The starting design is a nanobody that, as modelled, sits against a strand and the adjoining loop of the HTH-type transcriptional activator HxlR. The effects on binding described here are plausible, but they and the structures are computed, not measured.

Target sequence: MRVCSEGFDEAFIDENRDMYAISFTQYILSGRWKHFILWYLREGPRRYSDIKKYLGGLSQGSLTKQLRELEQDGVIQREVYPEVPPRVEYSLTDRGKKLLPILEKMEAFGREYGG

Starting nanobody: QVQLQESGGGLVQAGGSLRLSCAASGGISSIVIMAWFRQAPGKAREFAAGITTETGRTDYEDSVKGRFTISRDNAKNTMYLQMNSLKPEDTAVYYCAAVTLETLLTYTGLDAFAYWGKGTQVTVSS

Here is the predicted structure of the unmutated complex.
């Protein structure tokens, strides 16, 4: 529940809209797991079970929370299939795909300056 | 708690038609899939048809494709199975089953179908 606008009034936000825009994007990507999820989805839809396997140590409850937040932010979408056994898949929305170049820039910085 | 009630079963001649209904109550906003299973005497319960509540996507067992149509009335929270060109092989107890988002993400395989009706008998005579 961290947002750039927390503790600021609308006049401050209006005067600092470029920083608010940056903080909005940072909020979508917050935490340890969301960039891994978004990157894993770059090549197409993935089953919930495959995302869970990919992330290894992440509990089911935590994964569900991450996916729900990304869905609420409009960057991923869910499709349920009524086959037997039932299947649920996640994929990037058009908005979510626009985050991929941002992740690439973050990677480039990390490769150059990270340890 | 999700509760399911089937109706519409009965006796029908081969070649005839029958429509089953499944009314859902309790926790219905959480249901993501509703389905019909059937169990013939001495056999395992098997999937017949399923439908998603949000998008209306359907799936059918091969033996009923083209003869059975699953549908849902969102306003009444009721799923239907229109069964046409019925055969004696279709004789079974038909069960309504449901998956919630919670059970879909919590359980694997058929265990996701955590809510079941009591069943309605369909008998197709020669």
């Amino acid at each position: 529940m961290r947002v750039c606008s927390e503790g600021f009034d609308e006049a401050f936000i209006d005067e600092n809209r470029d920083m608010y825009a940056i903080s909005f994007t940072q909020y979508i990507l917050s935490g340890r797991w969301k960039h891994f999820i978004l990157w894993y989805l770059r090549e197409g839809p993935r089953r919930y079970s495959d995302i869970k396997k990919y992330l290894g140590g992440l509990s089911q409850g935590s994964l569900t929370k991450q996916l729900r937040e990304l869905e609420q932010d409009g960057v991923i979408q869910r499709e349920v299939y009524p086959e037997v056994p039932p299947r649920v898949e996640y994929s990037l929305t058009d908005r979510g795909k626009k985050l991929l170049p941002i992740l690439e820039k973050m990677e480039a910085f990390g490769r150059e300056y990270g340890g | 708690q999700v509760q399911l009630q089937e109706s519409g079963g009965g006796l029908v001649q081969a070649g005839g038609s029958l429509r089953l209904s499944c009314a859902a109550s309790g926790g219905i906003s959480s249901i993501v899939i509703m389905a019909w299973f059937r169990q013939a005497p001495g056999k395992a319960r098997e999937f017949a048809a399923g439908i998603t509540t949000e998008t209306g996507r359907t799936d059918y067992e091969d033996s009923v494709k083209g003869r059975f149509t699953i549908s849902r009335d969102n306003a009444k929270n009721t799923m239907y199975l229109q069964m046409n060109s019925l055969k004696p092989e279709d004789t079974a107890v038909y069960y309504c089953a449901a998956v919630t988002l919670e059970t879909l993400l919590t359980y694997t395989g058929l265990d996701a179908f955590a809510y079941w009706g009591k069943g309605t008998q369909v008998t197709v005579s020669s």

Residues are numbered sequentially along each chain, not by an antibody scheme. The target's strand runs from Arg78 to Tyr81 and leads into a loop of Pro82, Glu83, Val84, Pro85 and Pro86. The nanobody's CDR1 and CDR2 gather around Val80 and Pro82, while CDR3 covers the far end of the loop and reaches the target's helices at Tyr48 and Gln60. Each step is compared with the baseline, the best design so far.

## Step 1: R57M/D59Y

The R57M/D59Y variant, altered in CDR2, is predicted to lose affinity for the target. In the baseline, Arg57 forms a salt bridge with the target's Glu79 and lies against Tyr81 and Pro82, while Asp59 touches Pro82 and Glu83. The variant cannot be placed reliably. Losing the charge pair is a plausible cause, but the two mutations cannot be separated here.

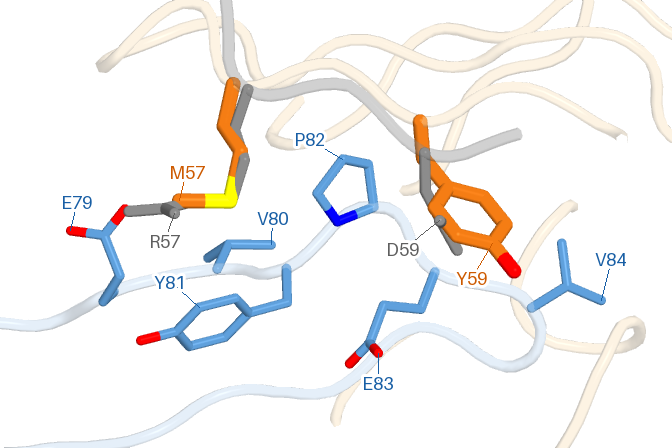
R57M/D59Y beside target residues Glu79 to Val84, with old side chains in gray, new ones in orange and the target's residues in blue. Only one of the repeated predictions is pictured each time, with dashes for its possible hydrogen bonds; the text counts only contacts that most of the models share.

## Step 2: T52N/T108D

T52N/T108D makes predicted binding weaker. Thr52 in CDR2 rests on the target's Val80, Tyr81 and Pro82, whereas Thr108 in CDR3 has no lasting contact. No dependable bound structure emerges, and either mutation could be responsible.

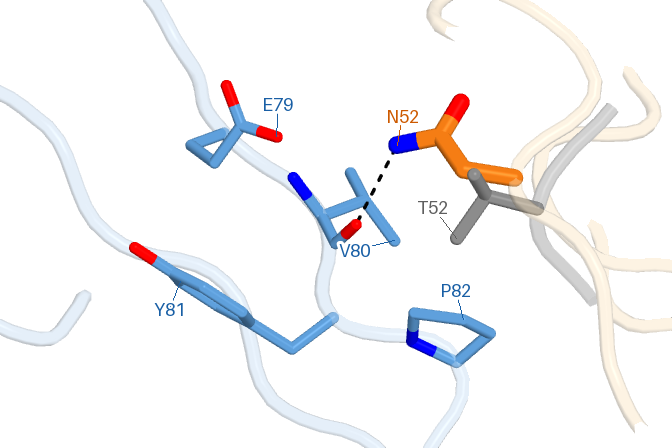
T52N with the target's Glu79, Val80, Tyr81 and Pro82.

## Step 3: I33M/T52I

Predicted affinity for the I33M/T52I variant stays about the same. Ile52 covers the same target residues as threonine, while Met33 in CDR1 keeps Pro82 and Pro86 but lets go of Val80.

The nanobody also shifts. Its Val32 and Val99 reach the target's Pro86, and its Leu101 trades Arg78 for Tyr48, while its Asp59 leaves Glu83 and its Leu104 leaves Val80. Gains and losses seem to cancel, and neither mutation is kept.

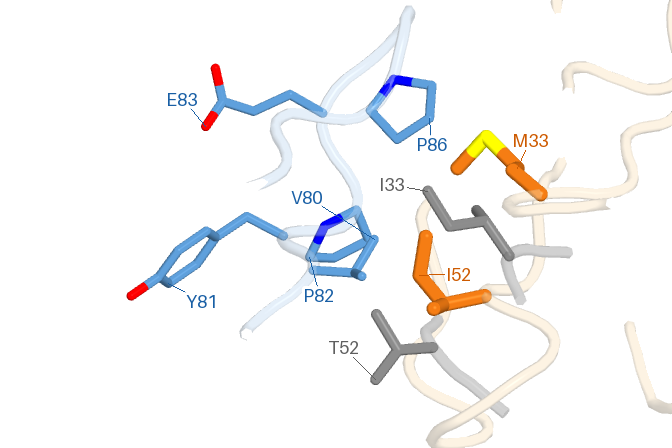
I33M/T52I around the target's Val80, Tyr81, Pro82 and Pro86.

## Step 4: F113Y

The F113Y substitution is roughly neutral for computed affinity. Phe113 in CDR3 touches the target's Val84 and Pro86, and tyrosine retains only Pro86. Preserving the aromatic ring may be why the swap is tolerated. The baseline stays as it is.

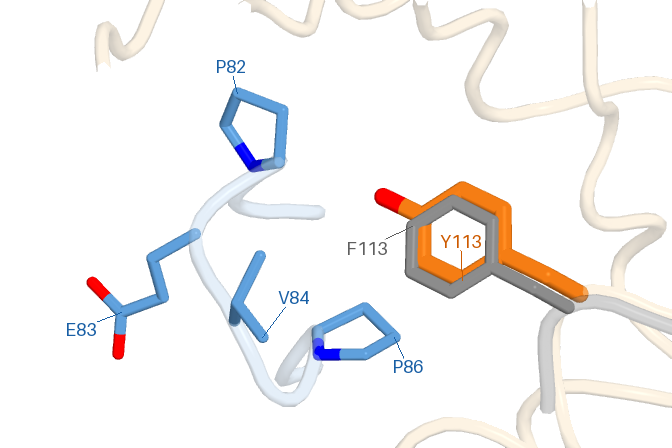
F113Y beside the target's Pro82, Glu83, Val84 and Pro86.

## Step 5: L101Y/G109I

The L101Y/G109I change in CDR3 is expected to hurt binding. Leu101 leans on the target's Arg78, and Gly109 only grazes Pro85 and Pro86. Both mutations add bulk, and replacing glycine restricts the backbone, so crowding or loop strain is possible. Without a trustworthy model of the complex, the cause remains open.

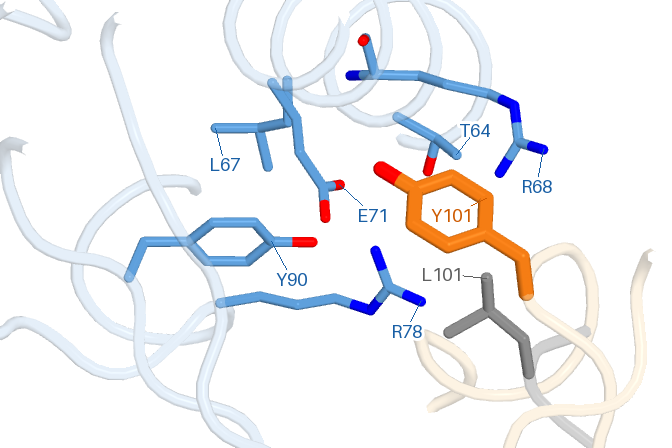
L101Y among the target's Thr64, Arg68, Glu71, Arg78 and Tyr90.

## Step 6: T52N

The T52N variant is predicted to keep roughly the affinity of the baseline. Asn52 exchanges threonine's packing against the target's Val80, Tyr81 and Pro82 for a hydrogen bond to the Val80 backbone. This looks like an even trade and is not carried forward. It also points to T108D as the likelier problem in step 2.

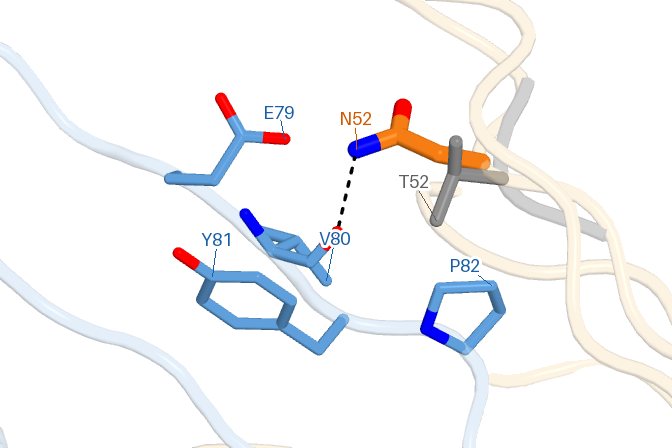
T52N alongside target residues Glu79 to Pro82.

## Step 7: R57D

R57D makes modelled binding weaker. It replaces the nanobody's positive partner for the target's Glu79 with a negative side chain, one much shorter than the arginine lying along Tyr81 and Pro82. The variant's placement is uncertain, but losing both the salt bridge and the packing would explain the result.

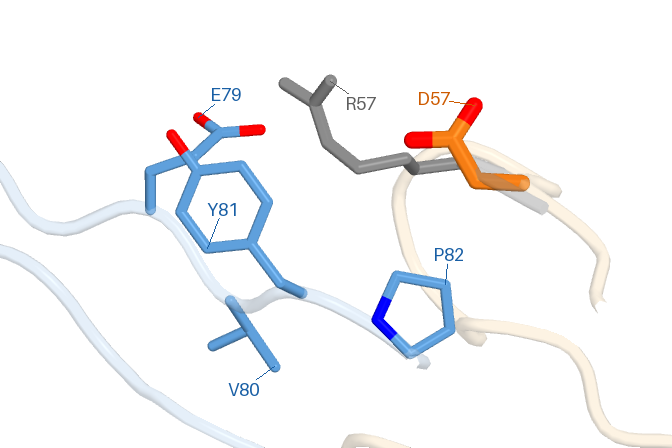
R57D with the target's Glu79, Val80, Tyr81 and Pro82.

## Step 8: R57N/D59S

Predicted affinity for the R57N/D59S variant goes down, and no convincing bound arrangement appears. Serine may give up some of Asp59's contact with the target's Pro82 and Glu83. Still, methionine, aspartate and asparagine at nanobody position 57 all occur in poorer variants, which suggests that arginine's charge and reach matter.

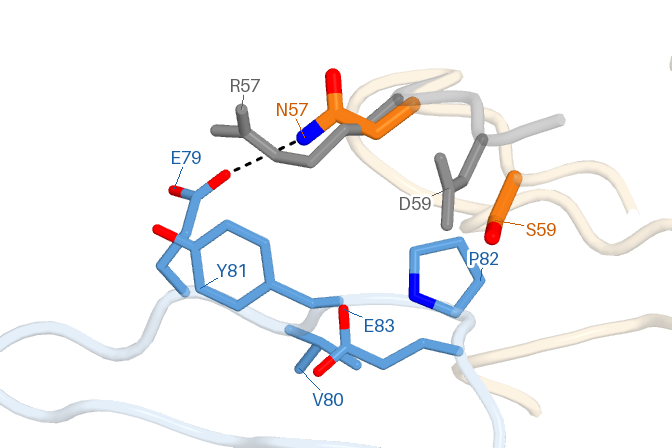
R57N/D59S next to target residues Glu79 to Glu83.

## Step 9: L105E/F113Y

The L105E/F113Y pair enhances predicted affinity for the target. Leu105 in CDR3 touches the target's Tyr48 and makes a backbone hydrogen bond to Gln60. Glu105 keeps Tyr48 and, in place of that bond, forms a salt bridge with Arg68 and a hydrogen bond to Tyr90. Tyr113 again holds Pro86 but not Val84. Elsewhere, the nanobody's Leu101 picks up the target's Arg68, and its Leu104 picks up Arg87.

Since F113Y alone is about neutral, the gain probably comes from putting a carboxylate among polar and basic neighbours, though the mutations may cooperate. Both enter the baseline.

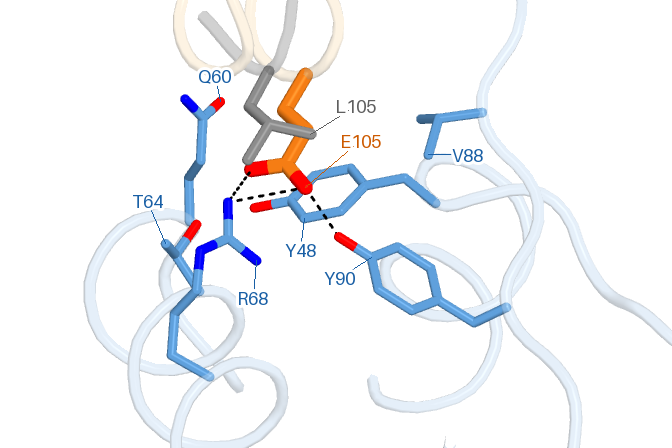
L105E among the target's Tyr48, Gln60, Thr64, Arg68 and Tyr90.

## Step 10: T108D

The T108D change is predicted to hurt binding severely. The nanobody's Thr108 has no stable partner on the target, and the variant finds no reliable fit, so contacts do not explain the loss. The result agrees with step 2, and one possibility is that aspartate disturbs the shape of CDR3.

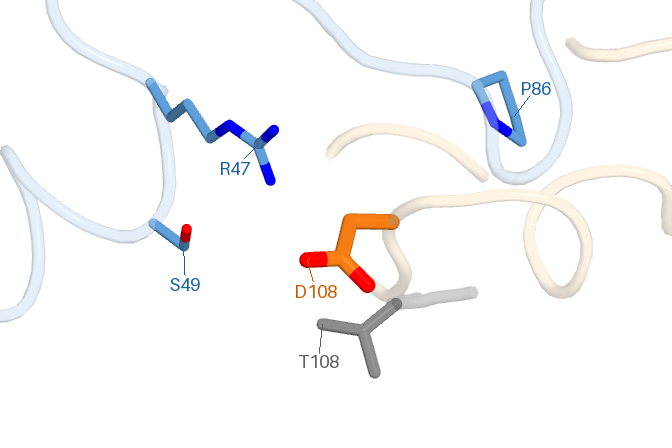
T108D laid onto the earlier design's pose, with the target's Arg47, Ser49 and Pro86.

## Step 11: T58G/Y113K

The T58G/Y113K variant is expected to lose affinity. Thr58 in CDR2 only brushes the target's Pro82, while Tyr113 rests against Pro86. How the variant sits is unresolved. Glycine could loosen CDR2 and lysine removes a ring well suited to lying against proline, but neither can be singled out.

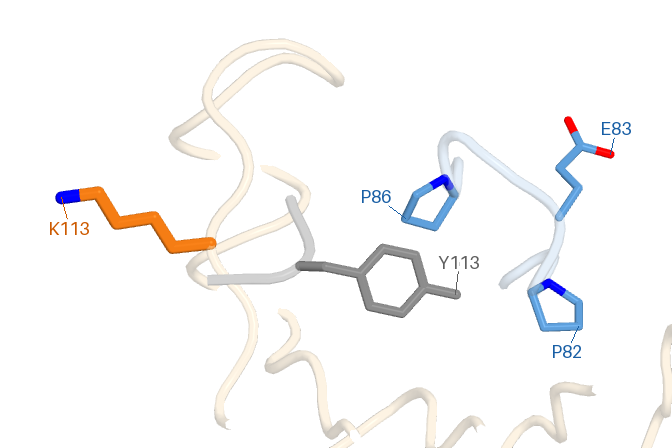
Y113K beside the target's Pro82, Glu83 and Pro86.

## Step 12: T55N

T55N makes little difference to predicted binding. Thr55 in CDR2 hardly reaches the target's Glu79, and asparagine turns that into a hydrogen bond. The bond may do no more than replace those both groups would make with water. The baseline keeps threonine.

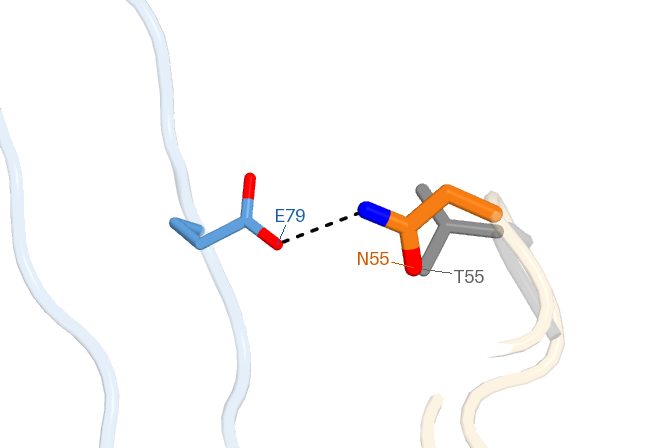
T55N and the target's Glu79.

## Step 13: D59N

Predicted affinity for the D59N variant goes up. Asn59 stays against the target's Pro82, drops the contact with Glu83 and forms a hydrogen bond to the Pro82 backbone. In CDR3, Ala112 gains contact with the target's Pro86, and Tyr113 bonds to the backbone of Glu83.

Asparagine is about the size of aspartate but can donate a hydrogen bond to a carbonyl. It probably also relieves repulsion from the acidic Glu83. D59N joins the baseline.

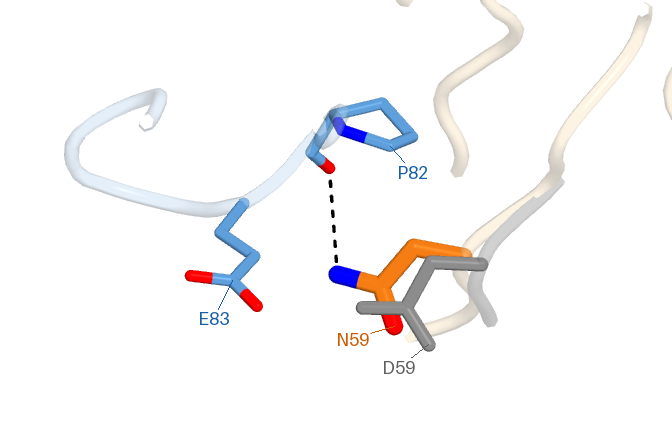
D59N with the target's Pro82 and Glu83.

## Step 14: L104T

The L104T substitution enhances computed affinity. Leu104 in CDR3 spans the target's Val80, Pro86 and Val88, whereas threonine touches only Val88. Around it, the nanobody's Ile33 gains contact with Pro86, its Arg57 bonds to the Val80 backbone, and its Glu105 meets Thr64 while losing the hydrogen bond to Tyr90.

The smaller side chain may let the rest of the interface settle more snugly, outweighing its own lost packing. L104T is carried forward.

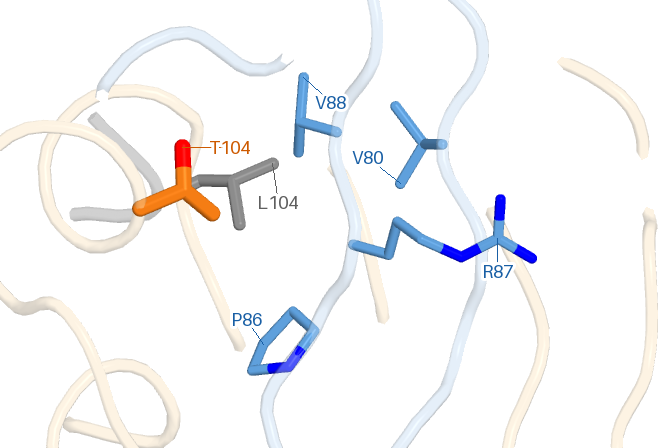
L104T among the target's Val80, Pro86, Arg87 and Val88.

## Step 15: Y113I

The Y113I change greatly hurts modelled binding. In this baseline, Tyr113 lies against the target's Val84 and Pro86 and hydrogen bonds to the Glu83 backbone. Isoleucine has neither the flat ring nor the hydroxyl, and the variant yields no credible complex. Being hydrophobic is apparently not enough here.

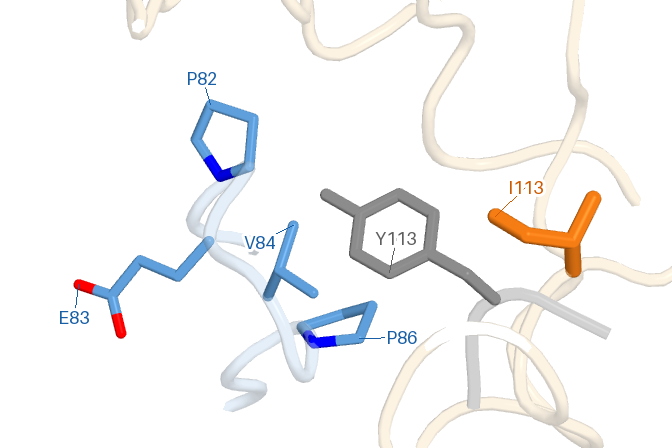
Y113I beside the target's Pro82, Glu83, Val84 and Pro86.

## Step 16: Y113R

The Y113R variant is predicted to lose a great deal of affinity, again with no clear placement. Arginine is long and can donate hydrogen bonds, but a flexible, charged side chain is probably a poor substitute for a ring against the target's nonpolar Val84 and Pro86. Tyr113 stays.

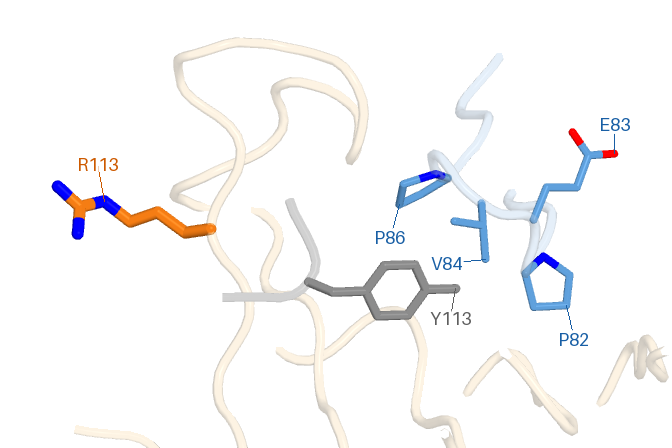
Y113R laid onto the earlier design's pose, with the target's Pro82, Glu83, Val84 and Pro86.

## The final design

The best design is the baseline from step 14, carrying D59N/L104T/E105 and Tyr113 through the mutations D59N/L104T/L105E/F113Y. It is predicted to bind far better than the starting nanobody, with moderate confidence in the modelled interface.

Final nanobody: QVQLQESGGGLVQAGGSLRLSCAASGGISSIVIMAWFRQAPGKAREFAAGITTETGRTNYEDSVKGRFTISRDNAKNTMYLQMNSLKPEDTAVYYCAAVTLETTETYTGLDAYAYWGKGTQVTVSS

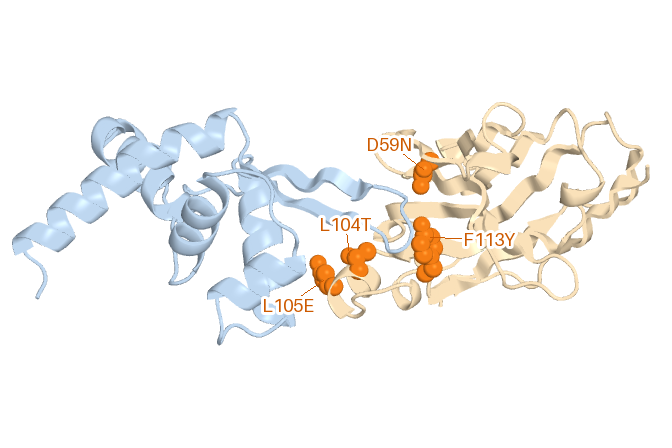
The final complex, with the target in pale blue, the nanobody in pale orange and side chains that differ from the start as orange spheres.

## What HxlR wants from a binder

The predictions favor nonpolar cover for the target's Val80, Pro82, Val84 and Pro86. In the final nanobody, Val32, Ile33 and Thr52 surround Val80, framework residues Phe37 and Phe47 join Leu110 at Val84, and Val99 and Ala112 meet Pro86.

They also favor hydrogen bonds to the backbone of that stretch. Arginine at nanobody position 57 bonds to Val80 while pairing with Glu79, and neutral asparagine at 59 bonds to Pro82. Position 113 appears to need an aromatic ring, with tyrosine adding a bond to Glu83.

Elsewhere in CDR3, threonine is preferred to leucine at 104, and glutamate appears to suit 105. The partners of Glu105 vary between models: in the final one it touches the target's Tyr48 and Gln60 and bonds to Thr64, without the earlier Arg68 salt bridge. A fit to this polar patch is therefore a safer lesson than any single bond.

The predictions argue against removing Arg57, putting aspartate at 108, or exchanging the ring at 113 for an aliphatic or basic side chain. Enlarging 101 and 109 together also fares poorly, and new hydrogen bonds from 52 or 55 bring no clear predicted gain.